Q: The target is a PAS domain-containing protein from Alphaproteobacteria: MGMLIFSRLAAPFGMWETHAGEPLQDTPDMMVELRDQWRECAAGPAIPRALDFTPVALRSIANNLALVDLRLGVEQARYLWAGQGLVKLFGPPLTGKLLSQCYSGKTLAEVRDAYRRMLELGGPVFSDRCFRVFTEKLGYHRLMLPLLDDTGEVGFAMLMILPKGGLRSASDWRCLEMELDLVEALRSTER

The starting design is a 64-residue minibinder: SDEEAYEEVYEVLEELKELIGQNPAVKDKYKKELDRLFDDLENGKDIEDIKKKAIDIFKKLFGF

Structure prediction before any mutation:
Amino acid sequence: MGMLIFSRLAAPFGMWETHAGEPLQDTPDMMVELRDQWRECAAGPAIPRALDFTPVALRSIANNLALVDLRLGVEQARYLWAGQGLVKLFGPPLTGKLLSQCYSGKTLAEVRDAYRRMLELGGPVFSDRCFRVFTEKLGYHRLMLPLLDDTGEVGFAMLMILPKGGLRSASDWRCLEMELDLVEALRSTER
Amino acid sequence: SDEEAYEEVYEVLEELKELIGQNPAVKDKYKKELDRLFDDLENGKDIEDIKKKAIDIFKKLFGF
């Protein structure tokens, strides 16, 4: 009863991440532009206040943004607002929910680690998250931007998520209502 | 080989099962679809169709 042990099978599922404080090789220009706007709102190398940061082309990007409240720490992080592009990728509404209400187990740990990485770096974090599913490559680019609360601590993060490869969505990123909600969410950071 | 393709699909469906369980907001929505894919695989349905459907589910299971 001999067995050939050999198949050179690649694993049919893989996941990997790359993170940096500067744009990655394939970072979309839209993310670099948002990071540049964030930097311009800061006084020198400082982190801008959430109240002072309003992206110039909100309606063209709001679909891909989210604002997260970190004032009670990463364990109690909550979406203040999430764009419809993210909701379509994820499914049910994210706005108002704790991360722990949206995710559990390993996924929750990985999501929390992203925010901890931003807090440890003290600045923007560019990430690529990639999956291989069979021969298909899926993934997204993520930009995470720290923002100060009214006490001067990093109390918020703005995320930009842009899908890539087969993950691209036909979602409508232009929505006047989403622009208004984002502006109101940024105003709510006063408290 | 056919057995290798079966094993690859089964492994991916097991990964999907874990990811769906880690996403309580959409768990019930995708659990039924996943159970159907396991059944299709066991019944020898078209492997490429099963793969396509599994990929479509993965597209909905990311965290931010």

Where do they meet?

A: Binder helices 1 and 3 rest on the target's P12, F13, V133 and F134. The loop after helix 1 lies along target F90 and C102–T107, and the tail reaches a hydrophobic pocket around target L86, Y140 and I161. All structures and binding effects here are predictions, not measurements. Edited positions are the binder's, their contacts are the target's, and the parent is the best design so far.

Q: A25, in the loop, touches F90, and F64 occupies the pocket. Does A25M+F64Y damage the interface?

A: No, predicted binding benefits, making this the parent. The pose shifts, and M25 spreads across F90, P92, L94, K97 and C102. Y64 leaves the pocket, hydrogen-bonding to the G139 and K164 backbones. Methionine's reach may help, but neither edit is isolated.

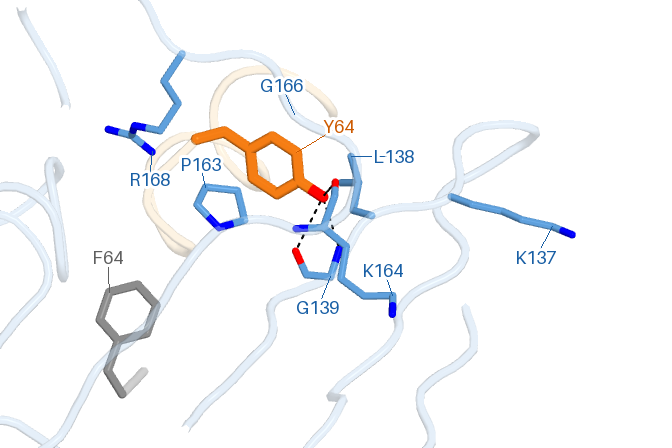
F64Y near target L138, G139 and K164, with the old side chain gray, the new orange and the target blue. In every panel, a dashed line is a polar contact in that particular model; the discussion ignores those that don't recur across predictions.

Q: E11 touches P12, while K59 and Y64 touch L138. Is E11F+K59A+Y64F likely to hurt?

A: No, the interaction probably stays the same, and the parent stands. F64 returns to the pocket, F11 adds F6, and A59 makes only glancing contact. Gains and losses may cancel.

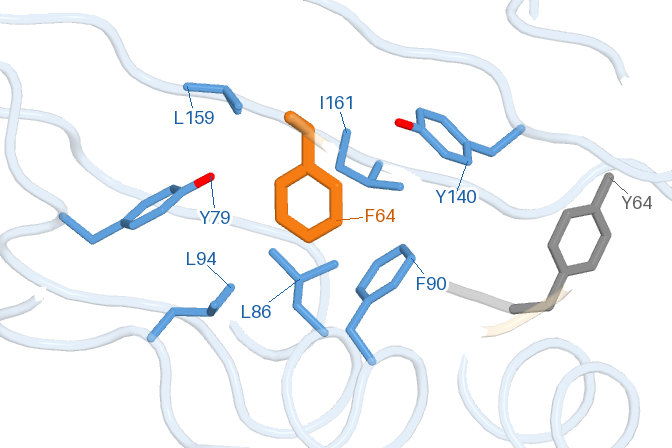
Y64F among target Y79, L86, Y140 and I161.

Q: E8 and E11 lie against P12, and K27, on helix 2, against F90. Does E8Q+E11K+K27Q make the association less stable?

A: Yes, it is predicted to. Both helix 1 positions keep P12, but Q27 lets go of F90 and binder Q22 stops packing on T107, which may explain the decline.

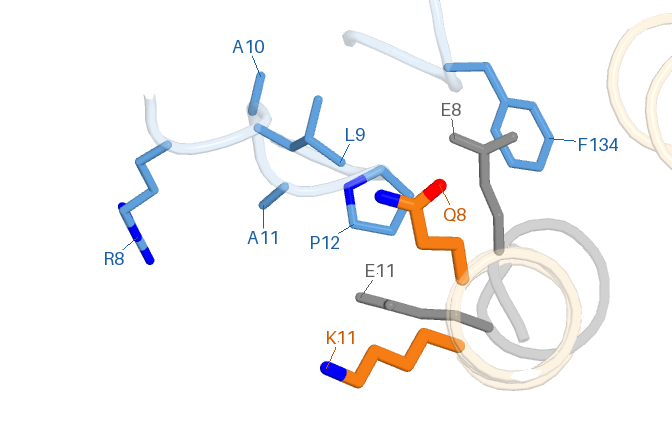
E8Q and E11K near target P12 and F134.

Q: On helix 3, K51 touches F134, I55 touches F134 and E136, and K59 touches L138. Where does K51E+I55L+K59R stand against the parent?

A: Far behind in predicted binding, despite a salt bridge from R59 to E136. L55 trades F134 for V133, and E51 puts an acid against F134's ring. Either could be costly.

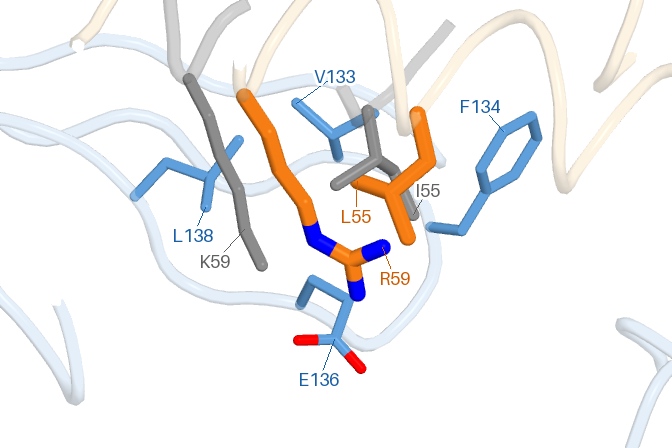
I55L and K59R beside target V133, F134 and E136.

Q: E8 touches P12, Y30 grazes L89, and G63's backbone bonds to R168. Does E8K+Y30A+G63A harm the interface?

A: No, binding likely holds, so the parent stays. In a shifted pose, K8 keeps P12, A30 meets F90, and A63 touches Y103 and bonds to Y140. Binder Y64 loses its hydrogen bonds, perhaps offsetting those gains.

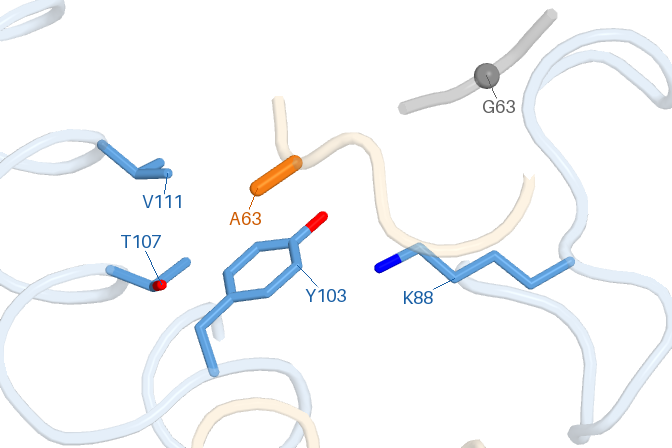
G63A near target Y103, T107 and V111.

Q: With E11 on P12 and K27 on F90, would E11R+K27Y hurt the interaction?

A: Yes, it likely does. Neither new side chain holds a steady contact, and binder P24 slips off C102 and Y103. The loop seems less well seated.

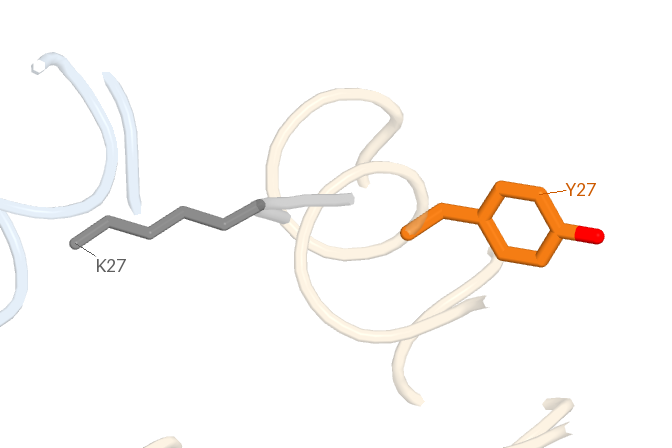
K27Y, with no target residue close enough to draw.

Q: On helix 3, K51 touches F134, I57 has no lasting contact, and L61 brushes L89. Does K51Q+I57K+L61V destabilize the complex?

A: Yes, predicted stability falls sharply, and no reliable pose emerges. Contacts cannot explain this, though changing two hydrophobic residues might disturb the binder's own packing.

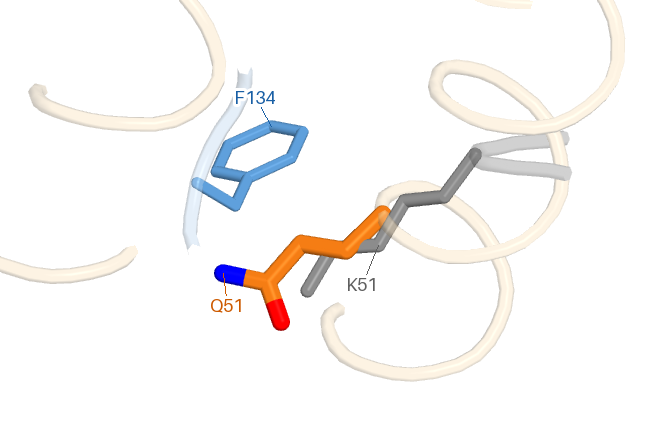
K51Q beside target F134.

Q: E11 touches P12, while Q22, ending helix 1, hydrogen-bonds to S104 and T107. How does E11L+Q22L compare with the parent?

A: It is predicted far behind, with no trustworthy placement. Leucine's side chain cannot replace glutamine's hydrogen bonds to T107, a plausible cause.

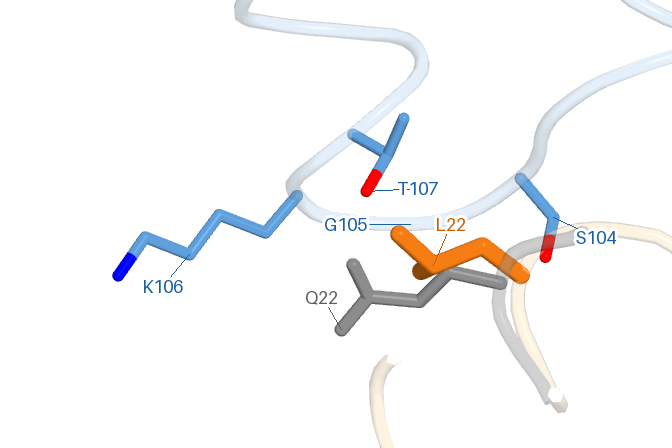
Q22L on the earlier pose, beside target S104, K106 and T107.

Q: E8 touches P12, and V12 sits against P12 and F134. Does E8G+V12M damage the interface?

A: Yes, binding likely suffers badly, and the pose is uncertain. Glycine can loosen a helix, and methionine may crowd a spot that fits valine.

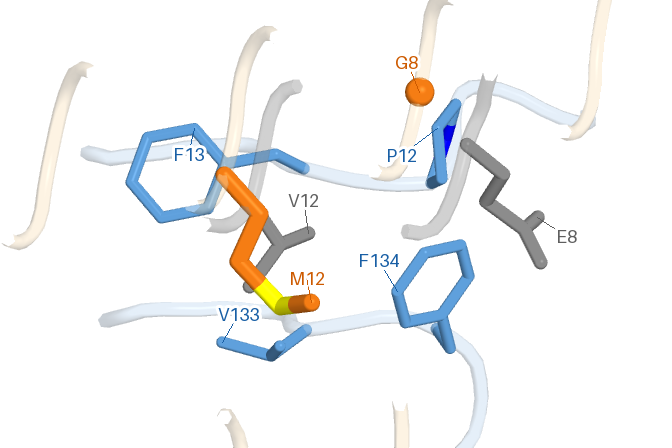
V12M and E8G near target P12, F13 and F134.

Q: E15 touches F13, Q22 bonds to S104 and T107, and F62 rests on F131 and Y140. Is E15V+Q22R+F62V likely to hurt?

A: Yes, a large loss is predicted. The binder shifts: V15 adds V183, V62 moves to L176, and R22 merely skims E179 and L182. Losing glutamine's bonds is again a suspect.

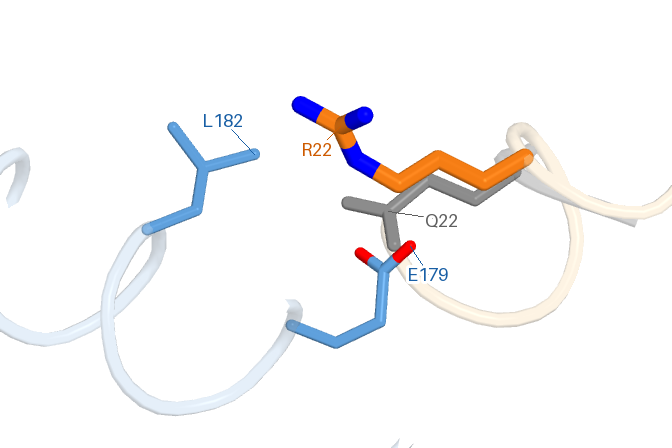
Q22R near target E179 and L182.

Q: V12 contacts P12 and F134, N23 grazes F90 and Y103, and K27 touches F90. Does V12F+N23M+K27V make the association less stable?

A: Yes, in the prediction. Yet F12 reaches F13, V133 and F134, M23 and V27 both contact F90, and V27's backbone bonds to L89. These contacts leave the loss unexplained.

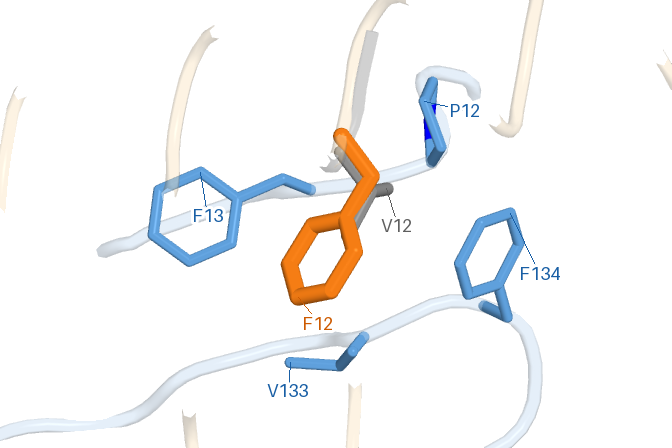
V12F among target F13, V133 and F134.

Q: V12 lies on P12 and F134, and the loop's V26 brushes L89 and F90. Where does V12L+V26L stand?

A: Far behind the parent in modelled binding, with no dependable pose. All three larger residues at binder position 12 accompany losses, suggesting limited room, although none comes alone.

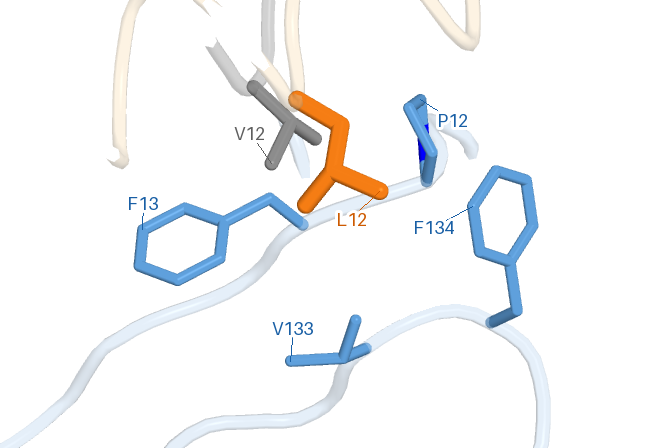
V12L beside target P12, F13 and F134.

Q: In the tail, F62 touches F131 and Y140, G63 bonds to R168, and Y64 lies on L138 and P163. Does F62V+G63S+Y64W damage the interface?

A: No, binding likely benefits, and this becomes the parent. The pose shifts, and W64 enters the pocket against Y79, L86, F90, L94, L159 and I161. S63's backbone bonds to R129 and Y140, while V62 adds F90. Burying tryptophan's broad ring plausibly helps, though the three edits act together.

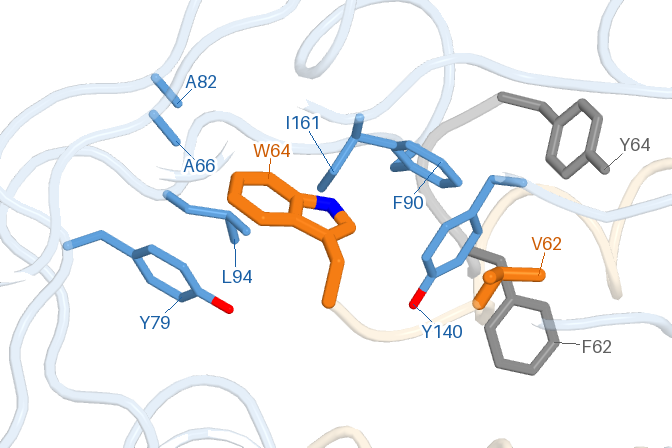
Y64W and F62V near target Y79, F90, Y140 and I161.

Q: E8 touches P12 and F134, N23 skims C102, Y103 and S104, and K51 touches F134. Would E8A+N23R+K51Q hurt the interaction?

A: No, it should help, and it is carried forward. R23 lies against F90 and Y103 and hydrogen-bonds to F90's backbone, perhaps securing the loop. A8 keeps P12 and Q51 keeps F134. K51Q's earlier poor showing may therefore reflect its companion edits.

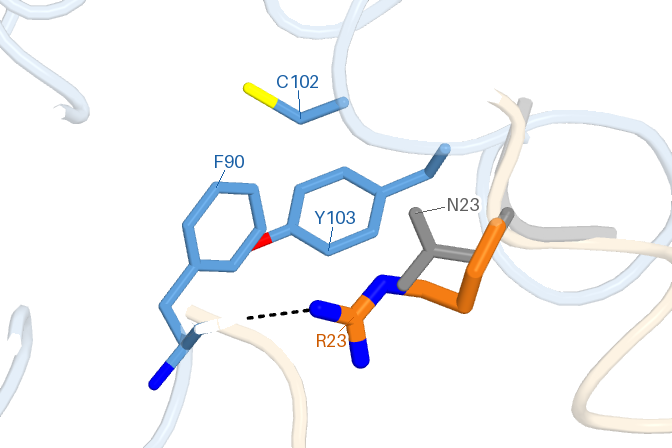
N23R beside target F90, C102 and Y103.

Q: L19 grazes T107, R23 holds F90 and Y103, and Q51 touches F134. Does L19M+R23P+Q51D destabilize the complex?

A: Yes, severely in the prediction, leaving no credible pose. Proline lacks arginine's hydrogen-bond donors and constrains the loop, while aspartate again puts an acid at position 51. Either might be responsible.

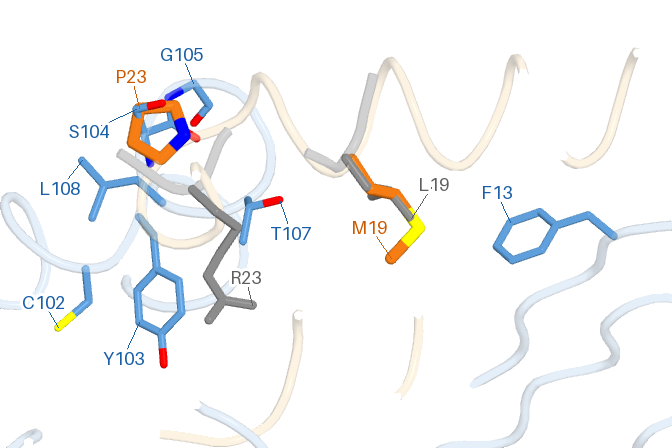
R23P and L19M on the earlier pose, near target Y103, S104 and T107.

Q: Which design is best overall?

A: The one combining A25M, F62V+G63S+Y64W and E8A+N23R+K51Q: SDEEAYEAVYEVLEELKELIGQRPMVKDKYKKELDRLFDDLENGKDIEDIQKKAIDIFKKLVSW

Its modelled interface is confident, and its predicted binding is far better than the start's.

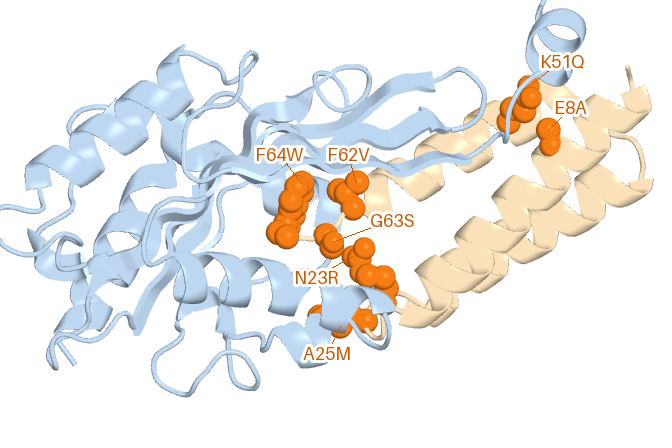
The final complex, target pale blue and binder pale orange, with changed side chains as orange spheres.

Q: What does this target want from a binder?

A: The predictions favor a large aromatic at binder position 64, with tryptophan filling the pocket and its backbone bonding to target Y79, Y103 and Y115. In and beside the loop, they favor Q22 for hydrogen bonds to target T107, and the long R23 and M25 around target F90. Compact V12 and hydrophobic I55 and F58 cover the target's P12, F13, V133 and F134, with neutral Q51 alongside. Binder position 8 tolerates several side chains.

They disfavor enlarging V12, replacing Q22 or K27, an acid at 51 and proline at 23. Since edits always come in groups, each preference is an inference.